# A nanobody against arsenate reductase from Flavobacteriales

A glutamate near the end of a helix marks this site on arsenate reductase from Flavobacteriales. It has a leucine on one side and another glutamate on the other, so negative charge and hydrophobic surface lie close together. The binder is a nanobody (VHH), numbered sequentially along its chain rather than by an antibody scheme.

Target sequence: MVNTVFYIKTCDTSRKIIKDFGLIHGFNLREVKSKQITEGELEELAQMAGSFEALFSRRSRAFTQKNLKGQKLTESQLKALILEEYTFLKRPVVVHNNQIFIGSSSKEKEKLSAALKA

Starting nanobody: QVQLQESGGGLVMTGGSLRLSCAVSGRTSSTYSMAWFRQAPGKEREFVSGMGPSGLLTYSADSVKDRFTISRDKTKNTVYLQMNSLKPEDTAVYYCAALKSAYRRELYKAEEYDYWGQGTQVTVSS

In silico complex, binder last:
């Protein structure tokens, strides 16, 4: 996968990370609300992340409204849910030289910053 | 390449319950959207309840959402429609339908579905 940022253009957190880390330059900016993530893209991300669970957001309104809380979800189910509903993908997802960085935690931002300097 | 067979229809009194089954056979990937539709005499086929490819995201028409529940048993390749608190207006032929790889499709529209069963009659008497 080329260097890519998976994000939603209405997500302030994702836009701030793109701006603060200068990801406009040298990255494919992949907006997933307007163009749904493909199964192939998601499979590549999961291989880098080690699981679909690592990519899955339990914070979406769809998760609460569909009463999924408390259910044990298999990897296959998590994959299918992300493909069904884009808000189940954690954001942003940054791919840099086949390394993946997921979300906006301080720890993850530090890892991303260090990777960009190398 | 998918075949659908409904069963479980019949005659039931107002207020009663019935469970419809839809056996799914043929070549299978594990990712079909499934739905139940119904058609009363002289009326158009209407959406009842549906389920996305994961089996976890379900949808129901407002007229039935508190009374009907769609579910799936993956080990038996069977989709169910549990119908409670039945009313005479629920009288119809009930059809099971499937849509291959239907991520972010309009699951309420009958024309979106590729495979259909032959239907099972449900009659609710006063």
């Amino acid at each position: 996968m080329v260097n890519t940022v998976f994000y939603i253009k209405t997500c302030d957190t994702s836009r701030k990370i793109i701006k603060d880390f200068g990801l406009i330059h040298g990255f494919n900016l992949r907006e997933v609300k307007s163009k749904q993530i493909t199964e192939g893209e998601l499979e590549e991300l999961a291989q880098m992340a080690g699981s679909f669970e690592a990519l899955f957001s339990r914070r979406s309104r769809a998760f609460t409204q569909k009463n999924l809380k408390g259910q044990k979800l298999t990897e296959s189910q998590l994959k299918a849910l992300i493909l069904e509903e884009y808000t189940f993908l954690k954001r942003p997802v940054v791919v840099h030289n086949n390394q993946i960085f997921i979300g906006s935690s301080s720890k993850e931002k530090e890892k991303l910053s260090a990777a960009l300097k190398a | 390449q998918v075949q659908l067979q409904e069963s479980g229809g019949g005659l039931v009194m107002t207020g009663g319950s019935l469970r419809l089954s839809c056996a799914v056979s043929g070549r299978t990937s594990s990712t079909y959207s499934m739905a139940w539709f119904r058609q009363a005499p002289g009326k158009e086929r209407e959406f009842v309840s549906g389920m996305g490819p994961s089996g976890l995201l379900t949808y129901s028409a407002d007229s039935v959402k508190d009374r009907f529940t769609i579910s799936r048993d993956k080990t038996k390749n069977t989709v169910y429609l549990q119908m409670n608190s039945l009313k005479p207006e629920d009288t119809a032929v009930y059809y099971c339908a499937a849509l291959k790889s239907a991520y972010r499709r309009e699951l309420y529209k009958a024309e979106e579905y590729d495979y259909w069963g032959q239907g099972t009659q449900v009659t609710v008497s006063s």

All structures and changes in binding described here are computed, and none is measured at the bench. Each variant is made from and compared with the parent, meaning the best design so far. The first parent is the starting nanobody, which the prediction cannot place reliably on the target.

## 1. Positions 54 and 57

Changing serine 54 to aspartate and leucine 57 to valine, both in the nanobody's CDR2, has a negative predicted effect. The pair adds a negative charge and shortens a hydrophobic side chain. Neither parent nor variant docks convincingly, so contacts cannot explain the decline.

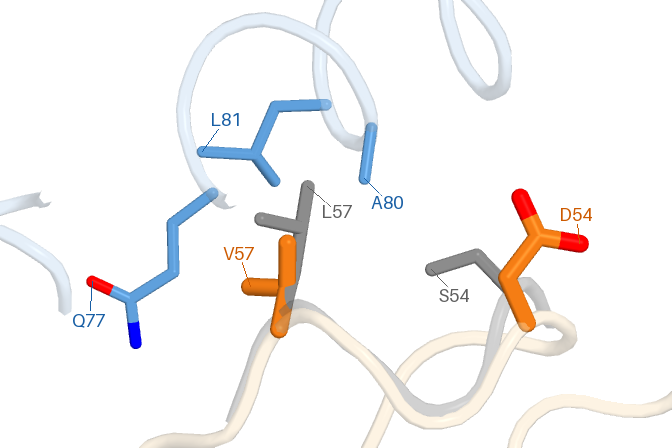
Serine 54 to aspartate and leucine 57 to valine near target Gln77, Ala80 and Leu81, with the old binder laid onto the new pose (old side chains gray, new ones orange, target residues blue). Each close-up shows one of several predicted models, with close polar atoms joined by dashes; the description keeps to bonds found in a majority of the models.

## 2. Positions 56 and 57

With leucine 56 changed to tyrosine and leucine 57 to histidine, the predicted effect is negative. Adjacent aliphatic side chains in CDR2 become rings bearing polar groups. The binding position remains uncertain, and the cost cannot be assigned to either replacement.

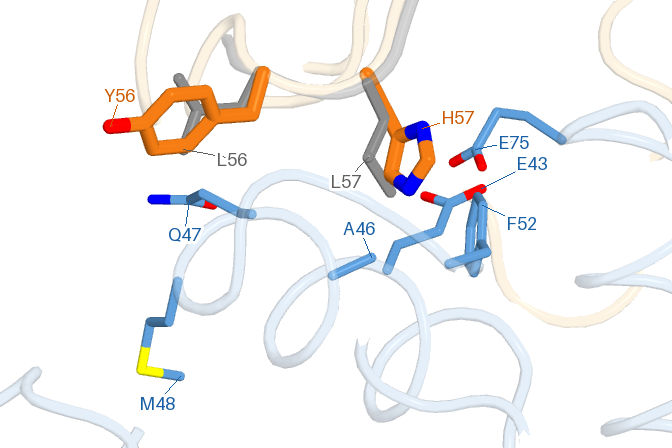
Leucine 56 to tyrosine and leucine 57 to histidine, with the old binder laid onto the new pose and target residues including Glu43, Gln47, Met48 and Phe52.

## 3. Positions 58 and 59

Threonine 58 to aspartate, together with tyrosine 59 to phenylalanine, is neutral in the prediction. The first adds a charge to CDR2 and the second removes a hydroxyl. Neither new side chain keeps a consistent hold on the target, and the parent stays.

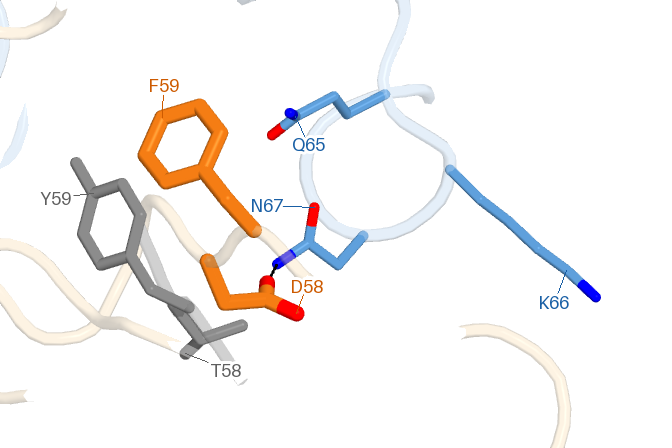
Threonine 58 to aspartate and tyrosine 59 to phenylalanine beside target Gln65, Lys66 and Asn67.

## 4. Position 102

The predicted effect of alanine 102 to proline, in CDR3, is negligible. Proline restricts the backbone and can help hold a loop in shape. Here the nanobody has no settled placement with either residue, and the replacement is not kept.

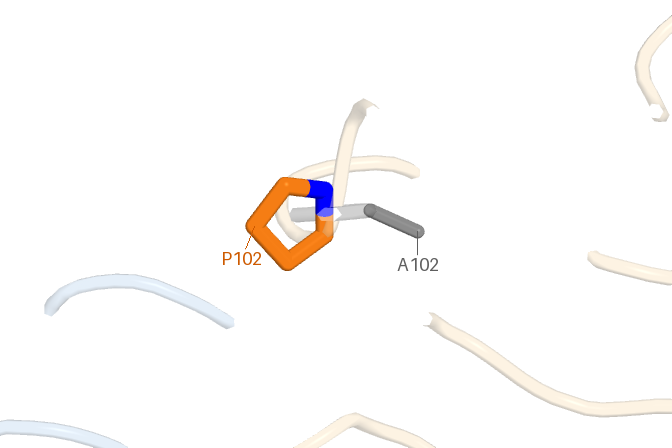
Alanine 102 to proline, with no target residue near enough to be drawn.

## 5. Positions 54 and 56

Serine 54 to threonine and leucine 56 to methionine give a negative predicted effect. Both are conservative CDR2 replacements: threonine keeps the hydroxyl and adds a methyl, while methionine is hydrophobic but more flexible than leucine. No dependable complex emerges to show which is responsible.

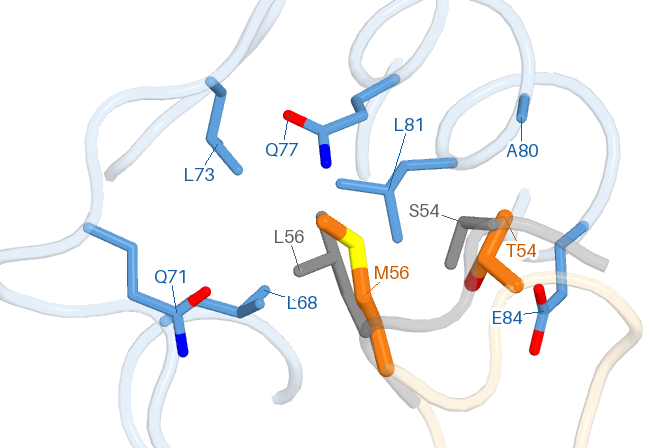
Serine 54 to threonine and leucine 56 to methionine near target Leu73, Gln77, Leu81 and Glu84.

## 6. Positions 57 and 58

When leucine 57 goes to tyrosine and threonine 58 to serine, the predicted effect is negative. CDR2 gains an aromatic ring and loses a methyl next door. The docking is again too uncertain to supply a reason.

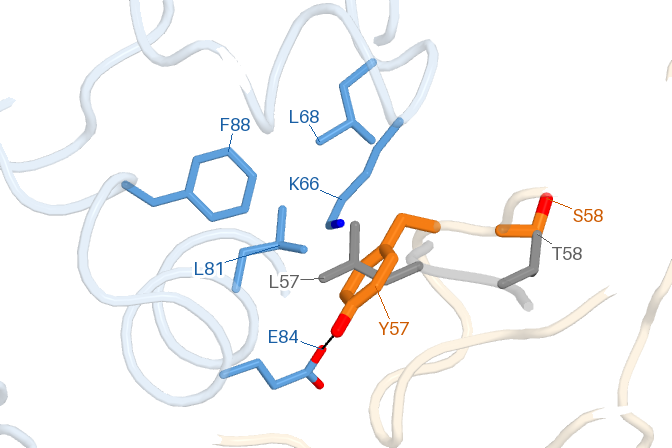
Leucine 57 to tyrosine and threonine 58 to serine near target Lys66, Leu68, Leu81 and Phe88.

## 7. Positions 56 and 59

Leucine 56 to phenylalanine, paired with tyrosine 59 to glycine, is negative in the prediction. One CDR2 side chain grows and another disappears, which may also loosen the backbone. There are no trustworthy contacts with which to separate these effects.

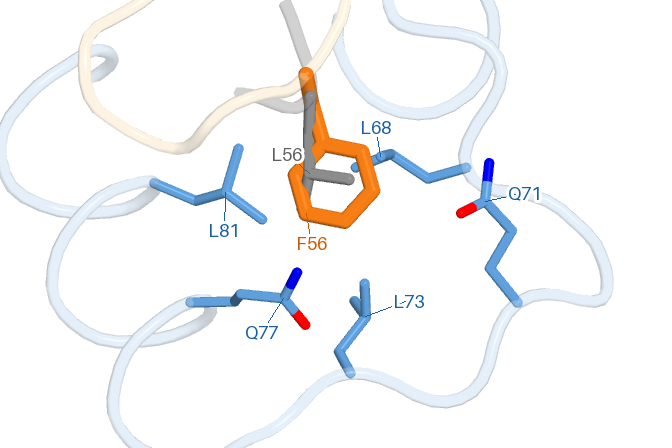
Leucine 56 to phenylalanine near target Leu68, Gln71, Leu73, Gln77 and Leu81.

## 8. Position 54

Serine 54 to tyrosine, made alone, has a negative predicted effect. Tyrosine retains a hydroxyl but carries it at the end of a large ring. The result suggests that this CDR2 position prefers the smaller residue, although the unresolved docking cannot show why. The starting nanobody is still the parent.

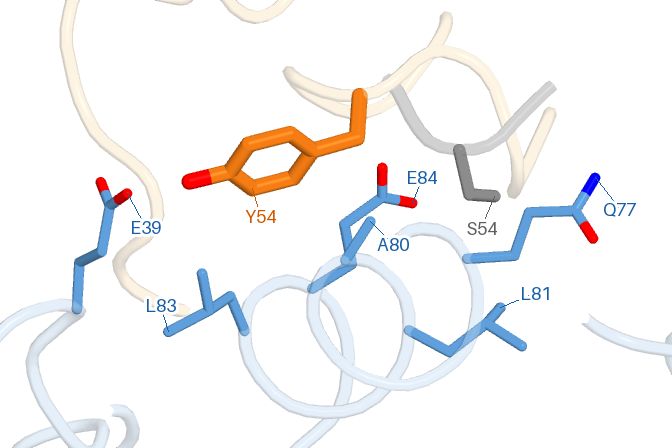
Serine 54 to tyrosine near target Glu39, Ala80, Leu83 and Glu84.

## 9. Positions 28 and 52

For threonine 28 to serine in CDR1 and glycine 52 to leucine in CDR2, the predicted effect is large and positive. The nanobody now takes up a defined position, with its Leu52 resting against Glu84, the target's helical glutamate. Its Ser28 makes no lasting contact.

Glutamate has a short hydrocarbon stem beneath its charged tip, and leucine can cover such a surface where glycine has no side chain to offer. Leucine also narrows the range of backbone shapes. Leu52 is therefore the likelier contributor, but neither replacement is tested alone. Both carry forward into the new parent.

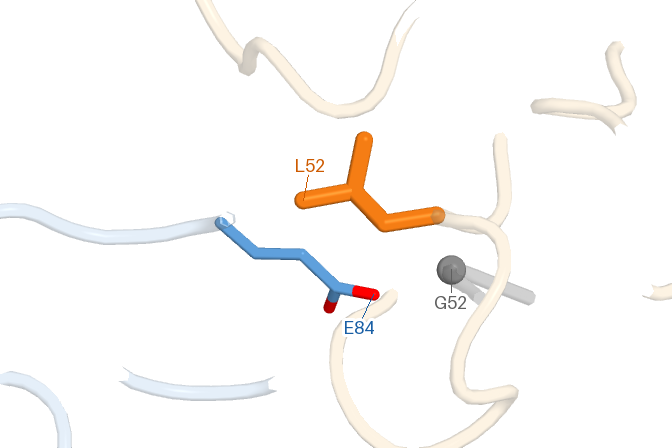
Glycine 52 to leucine beside target Glu84.

## 10. Position 103

Replacing tyrosine 103 with glycine in CDR3 is essentially neutral in the prediction. The parent's ring lies against target Gln36, and glycine gives up that contact. In this parent, the packing appears to contribute little, or its loss is offset in some way the contacts do not show. Tyr103 stays.

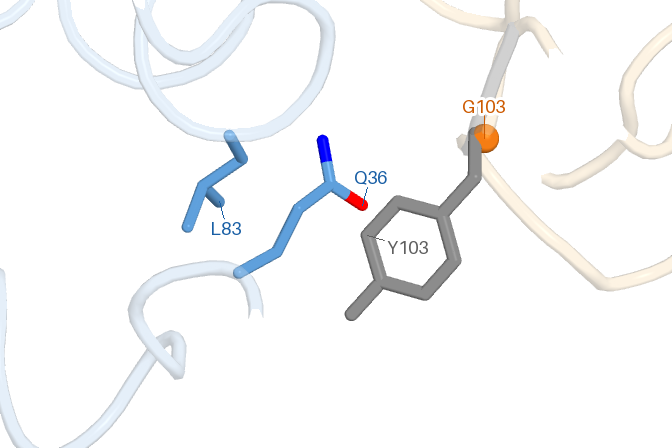
Tyrosine 103 to glycine near target Gln36 and Leu83.

## 11. Position 102

Alanine 102 to proline, tried on the current parent, has a positive predicted effect. The nanobody's alanine only grazes target Leu83 and Glu84, whereas the proline ring sits against Leu83, a good hydrophobic match. Elsewhere, the nanobody's Pro53 comes to rest on target Glu84, and its Tyr103 gains a hydrogen bond to the backbone of target Ile37.

Proline may both fill space and steady CDR3. The same replacement is neutral in variant 4, which suggests that it helps only once the loop is positioned against the target. This variant becomes the parent.

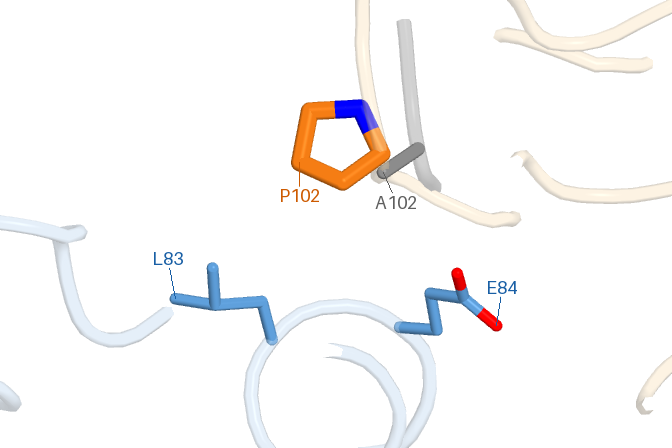
Alanine 102 to proline beside target Leu83 and Glu84.

## 12. Position 53

Changing proline 53 to arginine in CDR2 has a strongly negative predicted effect. The parent's proline leans on target Glu84, and the variant loses its defined placement altogether. Arginine might seem a natural partner for a glutamate, but opposite charges alone are not enough in this background. Losing proline's backbone restraint may contribute.

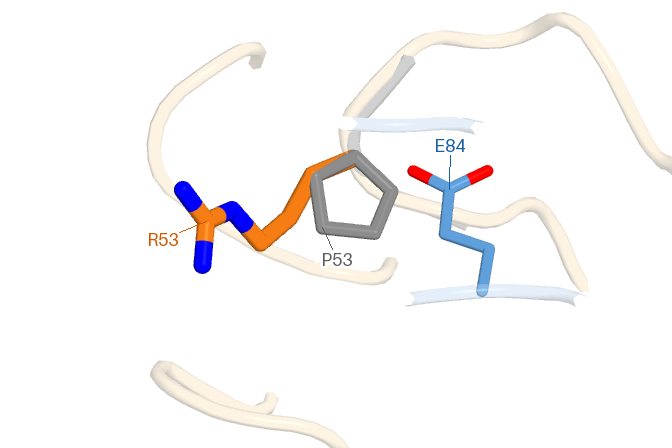
Proline 53 to arginine near target Glu84, with the variant laid onto the earlier design's pose.

## 13. Position 106

The predicted effect of glutamate 106 to tyrosine, in CDR3, is large and negative. The nanobody's Glu106 has no persistent contact with the target, yet the variant no longer docks reliably. Interface contacts do not explain this. The glutamate may help shape its own loop, where it follows Arg104 and Arg105.

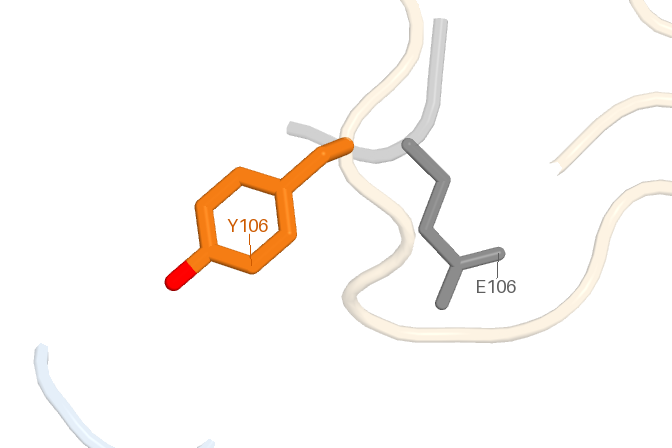
Glutamate 106 to tyrosine, with the variant laid onto the earlier design's pose and no target residue within drawing distance.

## 14. Positions 53 and 56

Proline 53 to tyrosine with leucine 56 to phenylalanine is strongly negative in the prediction. In the parent, Pro53 touches target Glu84, and Leu56 nestles against target Gln77 and Leu81 on the same helix. With aromatic rings at both CDR2 positions, the placement becomes uncertain. Crowding against the helix is plausible, but either replacement could be the cause.

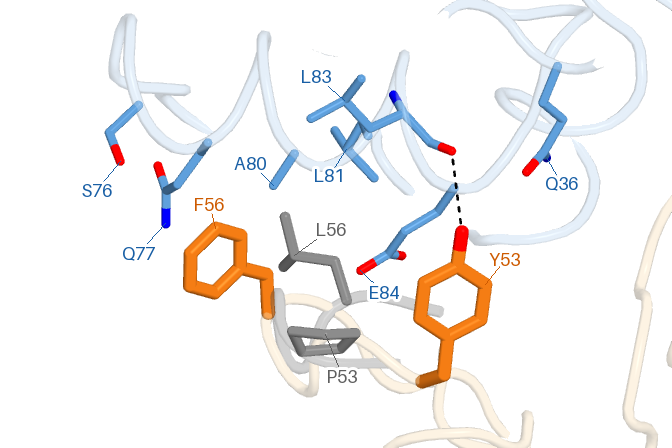
Proline 53 to tyrosine and leucine 56 to phenylalanine near target Gln77, Leu81, Leu83 and Glu84.

## 15. Positions 54 and 56

Combining serine 54 to tyrosine with leucine 56 to phenylalanine produces a large negative predicted effect. The parent's Ser54 hydrogen-bonds to target Glu84 through both its backbone and its side chain, while its Leu56 covers target Gln77 and Leu81. The variant has no dependable binding position.

A short serine can bring its backbone and hydroxyl up to the same partner, an arrangement tyrosine is unlikely to reproduce. That reading fits variant 8, although Phe56 may share the responsibility here.

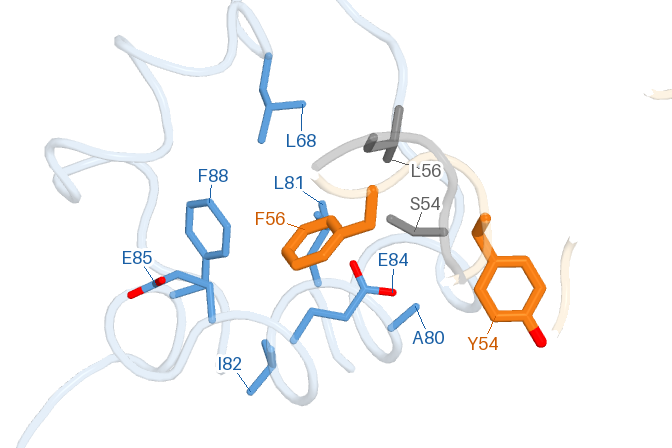
Serine 54 to tyrosine and leucine 56 to phenylalanine near target Leu81, Glu84 and Phe88, with the variant laid onto the earlier design's pose.

## 16. Positions 53 and 102

With proline 53 changed to glutamate and proline 102 back to alanine, the predicted effect is sharply negative. The parent's prolines rest on target Glu84 and Leu83 respectively, and without them the docking becomes unreliable.

An earlier parent docks with Ala102, so that reversal alone seems an unlikely explanation. Glu53 would bring a negative charge close to target Glu84 and may be repelled, though this variant does not isolate it.

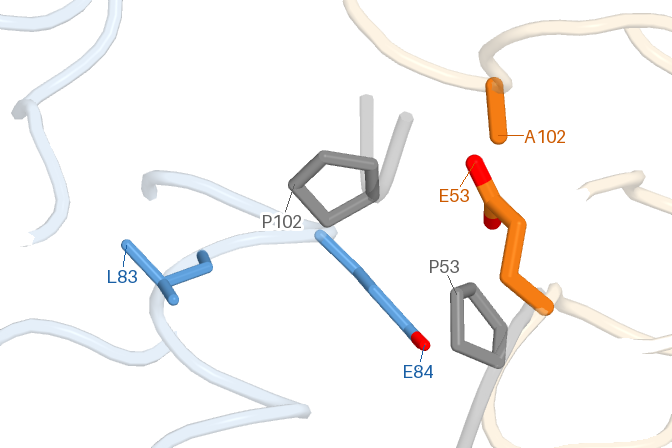
Proline 53 to glutamate and proline 102 to alanine near target Leu83 and Glu84.

## 17. Positions 53 and 112

Proline 53 to arginine in CDR2, together with glutamate 112 to serine in CDR3, has a positive predicted effect. Where proline only leans on target Glu84, Arg53 forms a hydrogen bond to it through the nanobody's backbone. Proline lacks the amide hydrogen needed to donate such a bond. In CDR3, Tyr103 gains contact with target Leu83, and Arg104 gains a backbone-to-backbone hydrogen bond with target Glu84.

Position 112 has no sustained target contact as either glutamate or serine. Even so, it is the only difference from variant 12, so Ser112 turns a large predicted loss into a gain when Arg53 is present. The contacts do not reveal how. Removing a negative charge may ease the approach to an acidic patch, or alter how CDR3 sits. Ser112 is not tested with Pro53, and both replacements carry forward.

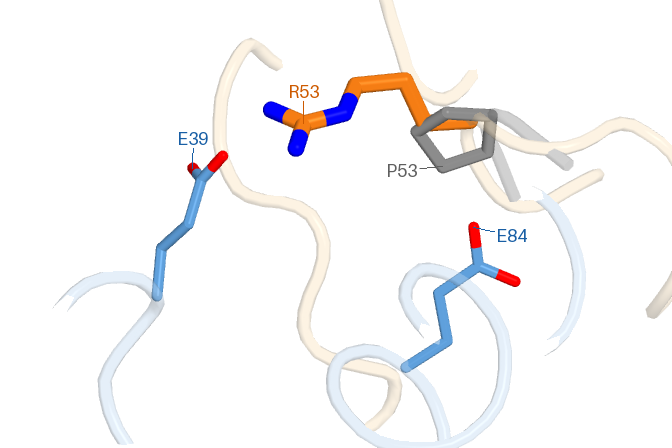
Proline 53 to arginine beside target Glu39 and Glu84.

## 18. Position 104

Arginine 104 to isoleucine, in CDR3, gives a large negative predicted effect. Isoleucine preserves the backbone-to-backbone hydrogen bond with target Glu84 but cannot make arginine's salt bridge with target Glu85. The nanobody's neighboring Arg105 also loses its hydrogen bond to the backbone of target Lys33.

The charged side chain thus appears to matter both as a partner for Glu85 and as an anchor for the adjoining part of the loop. The parent keeps Arg104.

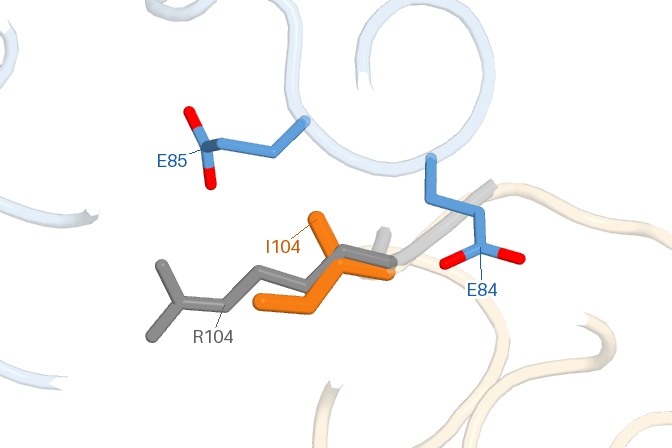
Arginine 104 to isoleucine beside target Glu84 and Glu85.

## The final design

Variant 17 is the best overall, with a confidently modelled interface and a large predicted improvement over the start. It carries threonine 28 to serine, glycine 52 to leucine, proline 53 to arginine, alanine 102 to proline and glutamate 112 to serine.

Final nanobody: QVQLQESGGGLVMTGGSLRLSCAVSGRSSSTYSMAWFRQAPGKEREFVSGMLRSGLLTYSADSVKDRFTISRDKTKNTVYLQMNSLKPEDTAVYYCAALKSPYRRELYKAESYDYWGQGTQVTVSS

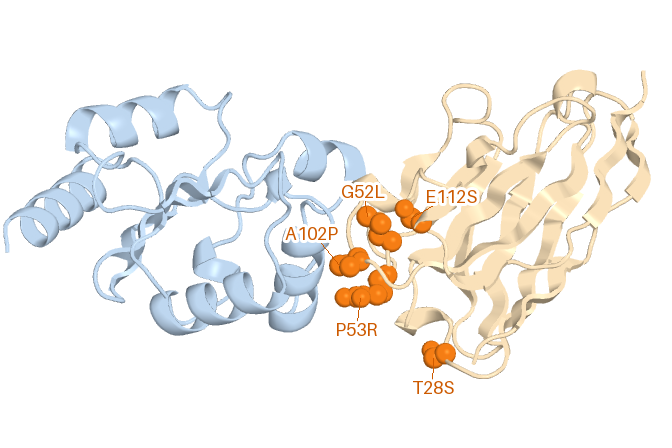
The whole final complex, with the target pale blue, the binder pale orange and the side chains that differ from the start as orange spheres.

## What this target wants from a binder

The predictions favor a binder that surrounds target Glu84. The nanobody's Leu52 supplies hydrophobic packing, Ser54 a small hydrogen-bonding side chain, and positions 53, 54 and 104 backbone hydrogen bonds. Arg53 is favored only in company with Ser112. Next door, target Glu85 calls for a positive side chain at nanobody position 104, and target Leu83 suits the compact ring of Pro102.

Around this center, the nanobody's Leu56 lies on target Gln77 and Leu81, and its Leu57 on target Lys66, Leu81 and Phe88. Every variant that changes either leucine is predicted to be worse, though each includes another replacement. The nanobody's Thr58 and Tyr59 meet target Lys66, while its Tyr103 and Arg105 reach the loop spanning target Lys33 to Ile37. The need for these particular side chains is less certain, since replacing Tyr103 is neutral in an earlier parent and Arg105 is never varied.

The predictions argue against tyrosine at nanobody position 54, isoleucine in place of Arg104 and tyrosine in place of Glu106. More tentatively, they discourage aromatic rings at position 56 and acidic residues at 53 or 54. They also favor judging each replacement in its current background, including at positions such as 106 and 112 that have no steady contact with the target.